A surface crowded with carboxylates is a demanding place to bind, because each acidic group gives up favorable contact with water when it is covered. The target here, a carrier domain-containing protein from Alteromonadales, presented such a surface, with glutamates and aspartates spread over helices and loops among a few hydrophobic side chains. The binder was a nanobody, whose three variable loops are called CDR1, CDR2 and CDR3. All structures and binding effects described here were predicted by computation, not measured.

Target sequence: MADFKEVYEEIVELILELKDFEEEDISAGMSFEELSLDSLDFIEMQVSMKKKFQVVIKPEVFESGEISTLSQMCDYVVSLQEEAVA

Starting nanobody: DVQLVESGGGLVHPGGSLRLSCAASGRTSHVLLDGWFRQAPGKDREFVAAITWNARLIYYADSVQGRFTISRDNDKNSVYLQMNSLKPEDTAVYYCAASLDVLGPTLPEQYDYWGRGTQVTVSS

Here is the predicted structure of the unmutated complex.
């Protein structure tokens, strides 16, 4: 099971691959808007989280505003793993 | 909640060395940044050093660059400050601090949890 820090590190690495940030420019409190994430980036994130952590992120989570920051996304991914039946 | 406990302070002569330890316990899963600050009598708390949870980003105040080394041991939930070539002006209470974010590593207001401090005295 991945913890918050492990998920955070993987998502930061993905953002660094997709966007023109340096690692020191990224912080846990940044919104998806501040991270310049578009719909294609969210698709990449969904694919990555499914491959790396075996969790399925529904697209409406990004659209609803319920999860809007990097930290909240990480908490959500951790929580999805905890809901999985072992 | 995160609890931080400093240790390793003491009295040393100029040119001497000390190693400070900061042990973290409690809900440490979201701690992304650890720092050391110090406060001399009558002065504001000042930044000394900071390290991210993955140790990829490390920051030092200019006054300690090259003399102090911050490091971490994630298995022990501990952060260390190796202080070499100590000077009388390094005399202060040293505080470890932890943040839930990596923003503003030199700013005390960005840190969410603080230890009680450990006294370092450098005197001949």
């Amino acid at each position: 099971m991945a913890d918050f820090k492990e998920v955070y590190e993987e998502i930061v690495e993905l953002i660094l691959e997709l966007k023109d940030f340096e690692e020191e420019d990224i912080s846990a409190g940044m919104s998806f808007e501040e991270l310049s994430l578009d719909s294609l980036d969210f698709i990449e994130m969904q694919v990555s989280m499914k491959k790396k952590f075996q969790v399925v992120i529904k697209p409406e989570v990004f659209e609803s505003g319920e999860i809007s920051t990097l930290s909240q996304m990480c908490d959500y991914v951790v929580s999805l793993q905890e809901e999985a039946v072992a | 909640d995160v609890q931080l406990v400093e240790s390793g302070g003491g009295l040393v002569h100029p040119g001497g060395s000390l190693r400070l330890s900061c042990a973290a316990s409690g809900r440490t899963s979201h701690v992304l940044l650890d720092g050391w600050f110090r406060q001399a009598p009558g002065k504001d708390r000042e930044f000394v050093a900071a390290i991210t949870w993955n140790a990829r980003l490390i920051y030092y105040a200019d006054s300690v660059q090259g003399r102090f080394t911050i490091s971490r041991d994630n298995d022990k939930n501990s952060v260390y400050l190796q202080m070499n070539s100590l000077k009388p002006e390094d005399t202060a209470v040293y505080y470890c601090a932890a943040s839930l974010d990596v923003l503003g590593p030199t700013l005390p207001e960005q840190y969410d949890y603080w230890g009680r401090g450990t006294q370092v005295t450098v005197s001949s």

Residues are numbered sequentially along each chain, not by an antibody scheme, and all mutations were in the nanobody. In the starting model, CDR1 lay against the target's Phe4, Lys5 and Tyr8. CDR2 stretched from that helix to the target's Glu23 and Glu24, while CDR3 met its loop at Ser27 and Ala28. This design served as the first lead.

## Candidate 1

Mutating histidine 30 to asparagine, valine 31 to isoleucine, leucine 57 to glutamate and proline 108 to valine weakened predicted binding. His30, Val31 and Leu57 had all touched the target, but the variant could not be placed reliably. A new carboxylate beside the target's Glu24 may have been repelled, although that mutation was not tested alone.

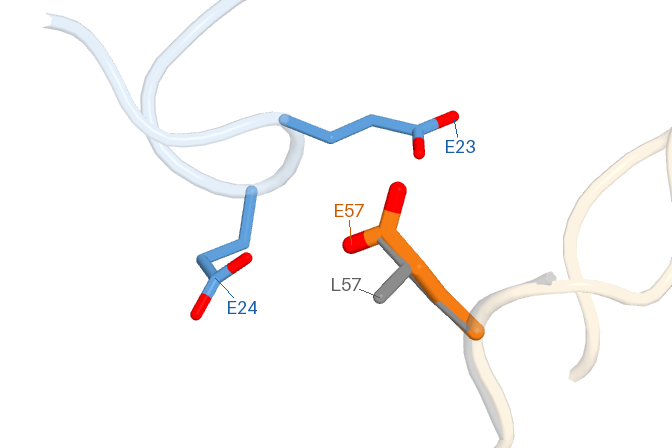
Leucine 57 to glutamate is overlaid on the earlier pose near target Glu23 and Glu24, with the old side chain gray, the new one orange and target residues blue. Each close-up shows one of several predicted models, with close polar atoms joined by dashes; the text counts only contacts that most of the models share.

## Candidate 2

This candidate combined histidine 30 to threonine, threonine 52 to asparagine, alanine 55 to glycine and leucine 103 to proline, and it ranked lower. Of the original residues, only His30 had made substantial contacts, lying against the target's Phe4 and hydrogen bonding to its Asp75. Threonine might lack the reach for this, but the uncertain pose left the cause open.

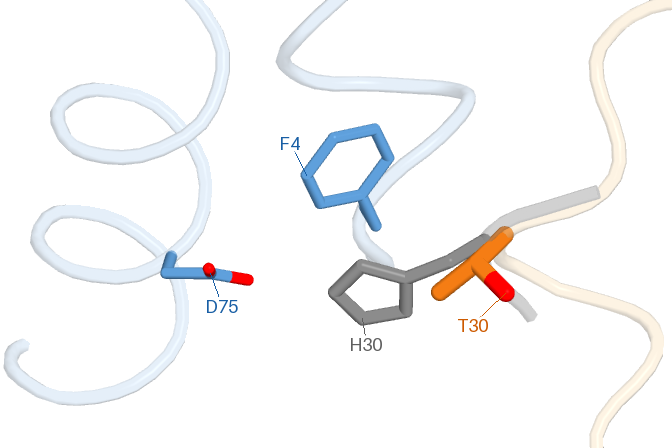
Histidine 30 to threonine is shown with target Phe4 and Asp75.

## Candidate 3

Leucine 57 to tryptophan, on its own, was predicted to impair binding. Leucine had rested against the target's Glu24, and no dependable pose emerged with the larger indole ring. The starting design was kept.

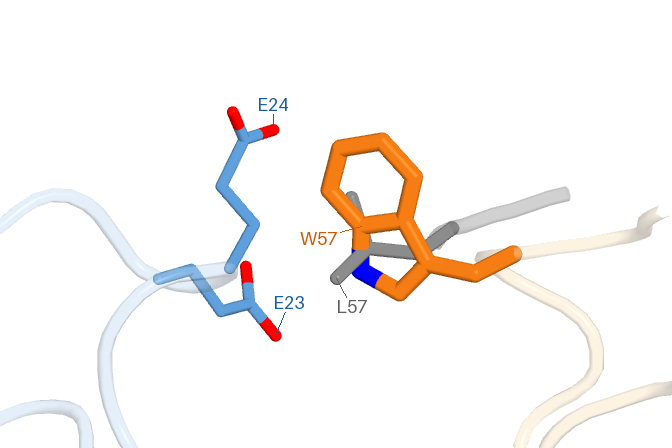
Leucine 57 to tryptophan is shown with target Glu23 and Glu24.

## Candidate 4

With tryptophan 53 to tyrosine, leucine 57 to tryptophan, isoleucine 58 to threonine and leucine 103 to proline, the nanobody came out ahead in the prediction and became the current lead. Its pose shifted. Where Trp53 had touched the target's Lys5, Tyr8 and Glu9, Tyr53 covered Lys5, Glu6 and Glu9, with a backbone hydrogen bond to Glu9. Trp57 met the target's Leu16 and hydrogen bonded to its Glu23. Leu103 had only grazed the target's Ser27, whereas Pro103 lay against Glu24, Ile26 and Ser27. Thr58 made no lasting contact.

In CDR1, Ser29 gained a backbone-to-backbone hydrogen bond with the target's Lys5, while His30 and Val31 lost their hydrogen bonds. No single mutation could be credited, but the contrast with candidate 3 suggested that tryptophan's value depended on its surroundings.

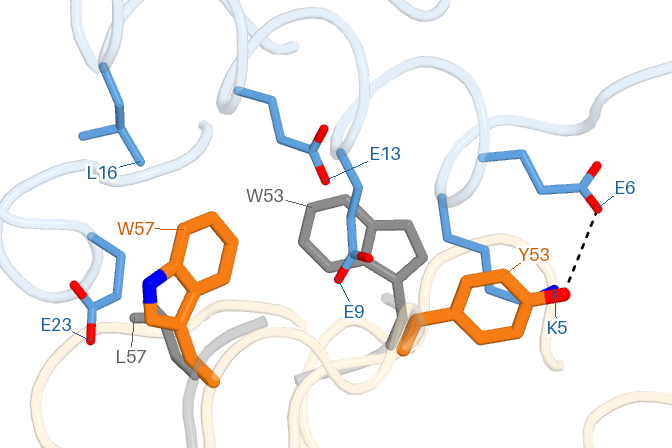
Tryptophan 53 to tyrosine and leucine 57 to tryptophan are shown near target Lys5, Glu9, Leu16 and Glu23, with the old binder overlaid on the new pose.

## Candidate 5

Predicted binding was much weaker after mutating tyrosine 53 to leucine and arginine 56 to glycine. The pair removed both a ring lying along the target's helix and a salt bridge to its Glu13. Either loss could have mattered, and the variant had no trustworthy pose.

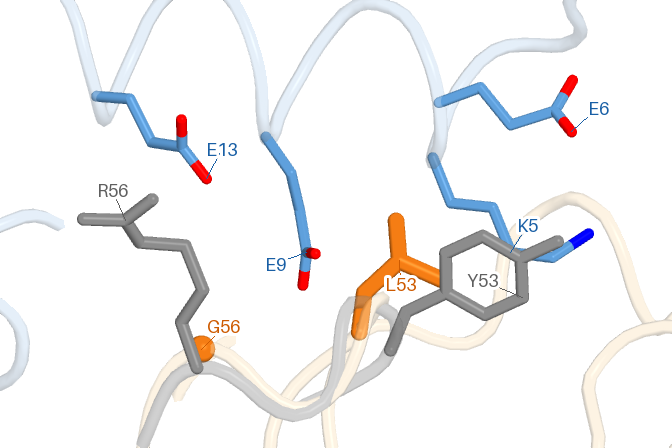
Tyrosine 53 to leucine and arginine 56 to glycine are overlaid on the earlier pose near target Lys5, Glu6, Glu9 and Glu13.

## Candidate 6

Glutamine 110 to arginine, in CDR3, was predicted to improve binding and was carried forward. Neither side chain touched the target consistently, so contacts did not explain the gain. Long-range attraction to the acidic target was one possibility.

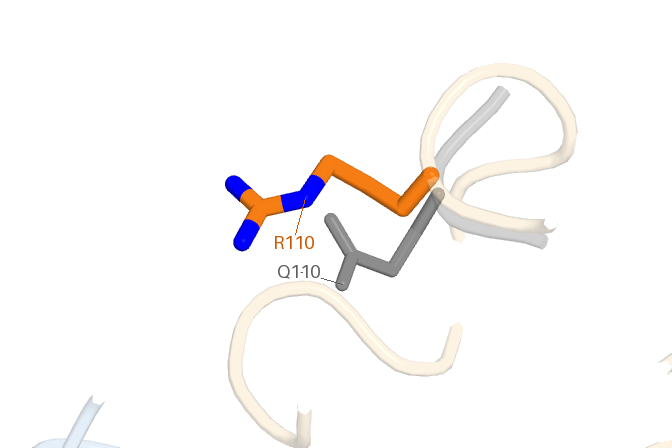
Glutamine 110 to arginine is shown, with no target residue close enough to draw.

## Candidate 7

Leucine 32 to valine, threonine 52 to phenylalanine, tyrosine 53 to phenylalanine and arginine 56 to lysine together ranked far lower than the current lead. They shortened a side chain touching the target's Lys5 and Tyr8, added bulk near its Glu9, removed a hydroxyl and altered the partner of its Glu13. With no reliable pose, these effects could not be separated.

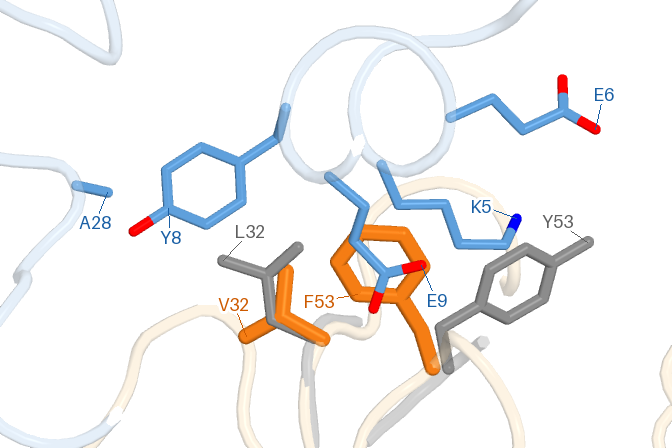
Tyrosine 53 to phenylalanine and leucine 32 to valine are overlaid on the earlier pose near target Lys5, Glu6, Tyr8 and Glu9.

## Candidate 8

Serine 29 to arginine came out far behind in the prediction. Arginine formed a salt bridge with the target's Asp75, but gave up serine's contact with Asp3 and its backbone bond to Lys5. In CDR2, Tyr53 no longer lay against the target's Glu9, and Asn54 lost its hydrogen bond to Glu13. The new charge pairing apparently did not repay these losses.

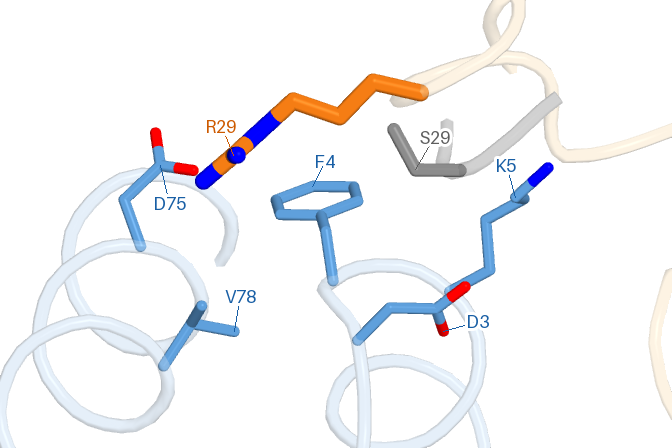
Serine 29 to arginine is shown with target Asp3, Lys5 and Asp75.

## Candidate 9

Mutating tyrosine 59 to proline and aspartate 112 to alanine made predicted binding much stronger, and both entered the current lead. Tyr59 had touched the target's Glu23 and Glu24, hydrogen bonding to the former, yet neither new residue made steady contact. Instead, Leu32 reached the target's Phe4 and Thr52 its Glu23, while Asn54 and Arg56 exchanged their bonds to Glu13 for bonds to Glu9. Proline may have reshaped CDR2, and removing an aspartate may have eased repulsion, but neither effect was isolated.

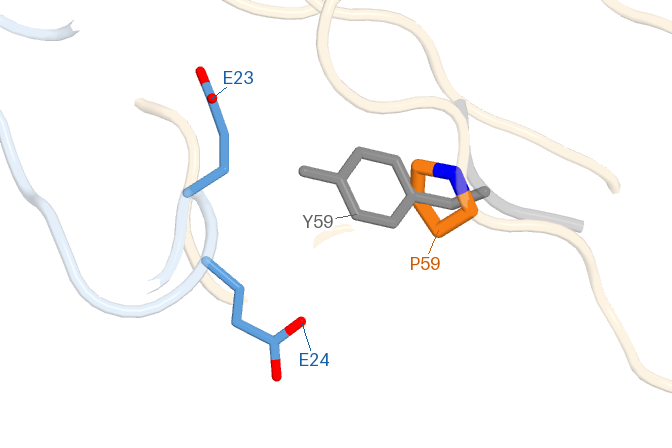
Tyrosine 59 to proline is shown with target Glu23 and Glu24.

## Candidate 10

Tryptophan 57 to asparagine was predicted to impair binding severely. The indole had covered the target's Glu23 and Glu24, which the small amide scarcely reached, and Thr52 also lost Glu23. Broad contact seemed to matter here, since even a glutamate offers methylene groups for a ring to rest on.

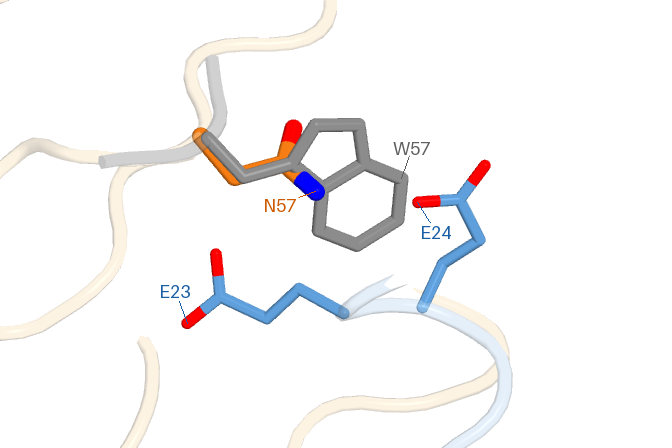
Tryptophan 57 to asparagine is shown with target Glu23 and Glu24.

## Candidate 11

Tyrosine 53 to tryptophan, tryptophan 57 to leucine, proline 59 to tyrosine and alanine 112 to aspartate, all returns to starting residues, ranked far lower. Trp53 touched the target's Tyr8 in place of Glu6 and lacked the backbone bond to Glu9. Leu57 still met the target's Glu23 and Glu24, Tyr59 only brushed Glu24, and Asp112 stayed clear. CDR1 reverted toward its starting contacts, losing the Ser29 backbone bond, which suggested that the loops were coupled.

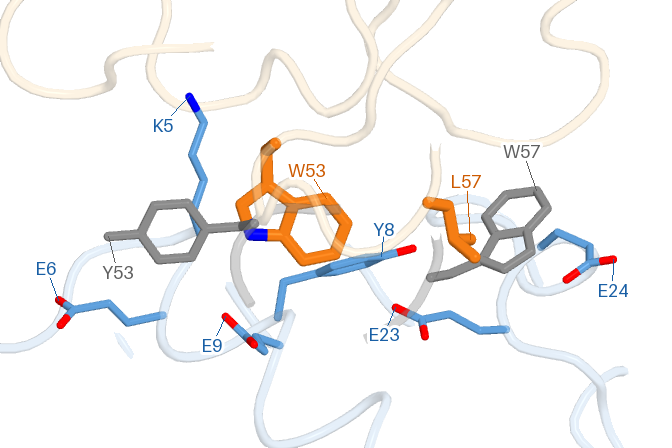
Tyrosine 53 to tryptophan and tryptophan 57 to leucine are shown with target Lys5, Tyr8, Glu9, Glu23 and Glu24.

## Candidate 12

Tyrosine 53 to leucine, this time alone, gave much weaker predicted binding. Leucine kept contact with the target's Lys5 but lost Glu6 and Glu9, including the backbone hydrogen bond. Arg56 also left the target's Leu16, and Trp57 its Glu23. Tyrosine's length and flat shape probably helped seat the whole loop.

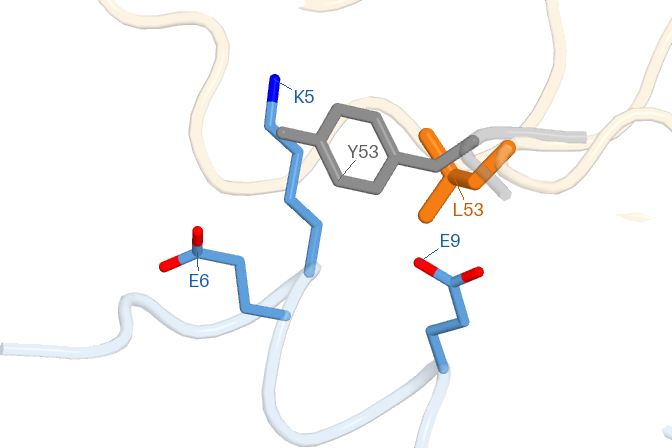
Tyrosine 53 to leucine is shown with target Lys5, Glu6 and Glu9.

## Candidate 13

Tryptophan 57 to lysine fell far behind in the prediction. Lysine formed a salt bridge with the target's Glu24 but did not reproduce the ring's coverage of Glu23 and Glu24, and Ser29 again lost its backbone bond. An exposed ion pair, competing with water, was apparently a poor substitute for the indole.

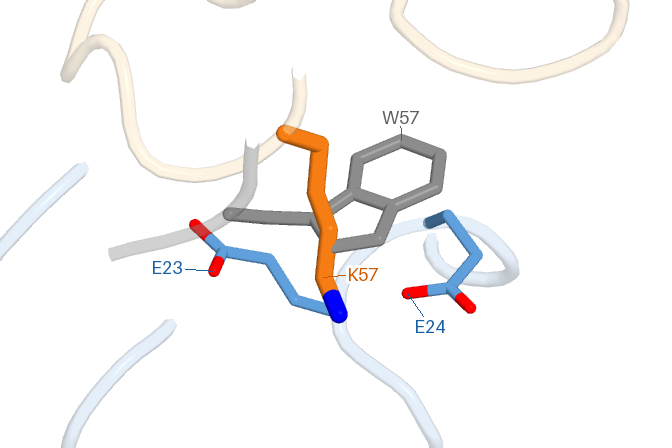
Tryptophan 57 to lysine is shown with target Glu23 and Glu24.

## Candidate 14

Asparagine 54 to aspartate with arginine 56 to tyrosine ranked far lower. Asn54 had hydrogen bonded to the target's Glu9, and Arg56 had formed salt bridges with both Glu9 and Glu23. Replacing a donor with an acid while removing a positive charge probably created repulsion, though the pose was too uncertain to confirm this.

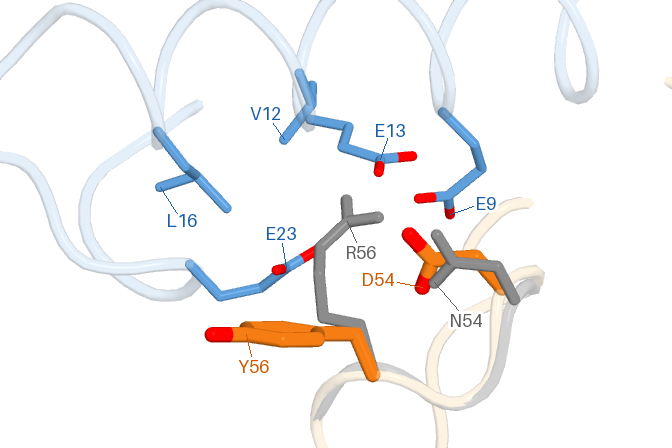
Arginine 56 to tyrosine and asparagine 54 to aspartate are overlaid on the earlier pose near target Glu9, Glu13, Leu16 and Glu23.

## Candidate 15

Predicted binding was weaker with aspartate 101 to serine. Aspartate had hydrogen bonded to the target's Ser27 and the backbone of its Ala28, whereas the shorter serine held no steady contact. Even on an acidic target, a carboxylate seemed useful where it faced neutral donors.

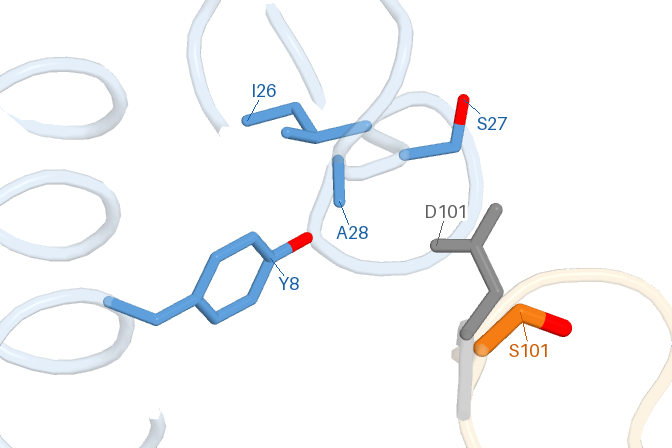
Aspartate 101 to serine is shown with target Ser27 and Ala28.

## Candidate 16

Serine 29 to lysine left predicted binding essentially unchanged and was not adopted. Lysine preserved the contact with the target's Asp3 and the backbone bond to its Lys5, although neighboring Thr28 lost its own bond to Lys5. A main-chain interaction can survive a very different side chain.

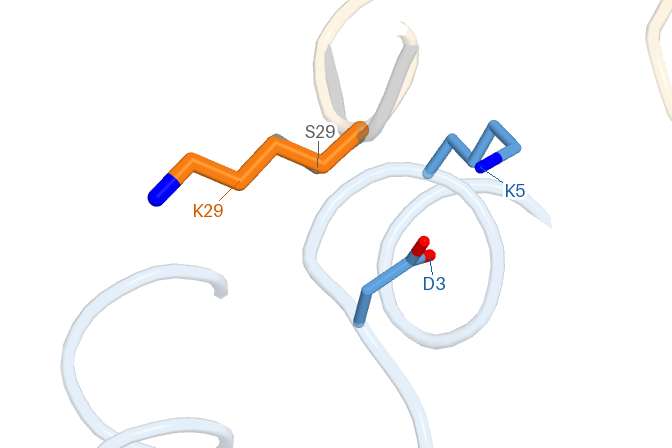
Serine 29 to lysine is shown with target Asp3 and Lys5.

## Candidate 17

Serine 29 to arginine with leucine 32 to isoleucine was predicted to impair binding. Unlike in candidate 8, Arg29 retained serine's contacts. Ile32 still touched the target's Lys5 and Tyr8 but lost Phe4. Branching nearer the backbone may have spoiled that fit, although arginine could also have contributed.

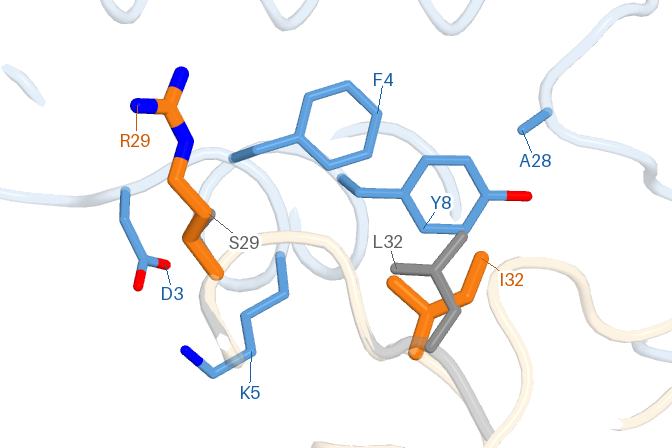
Leucine 32 to isoleucine and serine 29 to arginine are shown with target Asp3, Phe4, Lys5 and Tyr8.

## What the target favors

Candidate 9 was the best design overall, ranking far higher than the start with a confidently predicted interface. It carried Tyr53, Trp57, Thr58, Pro59, Pro103, Arg110 and Ala112.

Final nanobody: DVQLVESGGGLVHPGGSLRLSCAASGRTSHVLLDGWFRQAPGKDREFVAAITYNARWTPYADSVQGRFTISRDNDKNSVYLQMNSLKPEDTAVYYCAASLDVPGPTLPERYAYWGRGTQVTVSS

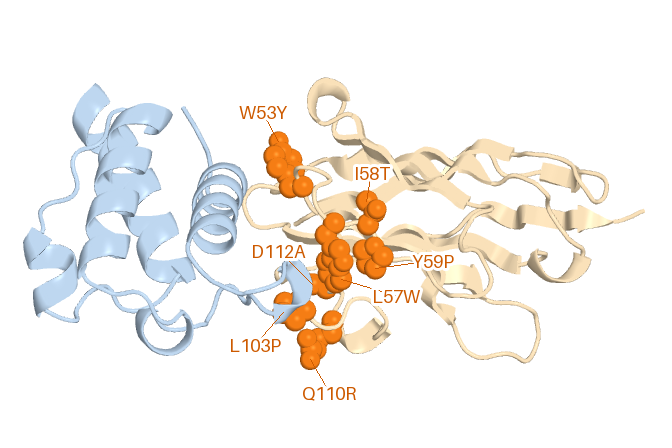
The final complex is shown with the target pale blue, the binder pale orange and side chains that differ from the start as orange spheres.

The predictions favored a CDR2 combining aromatic coverage with polar partners: tyrosine at 53 along the target's Lys5, Glu6 and Glu9, and, in the shifted pose, tryptophan at 57 over its Glu23 and Glu24. Between them, a neutral donor at 54 and arginine at 56 engaged the target's carboxylates, though neither was varied alone. In CDR1, the favored design had backbone bonds from positions 28 and 29 to the target's Lys5, with His30 and Leu32 against its Phe4. In CDR3, it had an acceptor, Asp101, and a compact ring, Pro103, at the target's Ser27 loop. Pro59, Arg110 and Ala112 accompanied predicted gains without steady contact.

The predictions disfavored leucine at 53, asparagine or lysine at 57, serine at 101 and arginine at 29, as well as combinations that put acids beside the target's glutamates. A new salt bridge did not compensate when the surrounding fit was lost.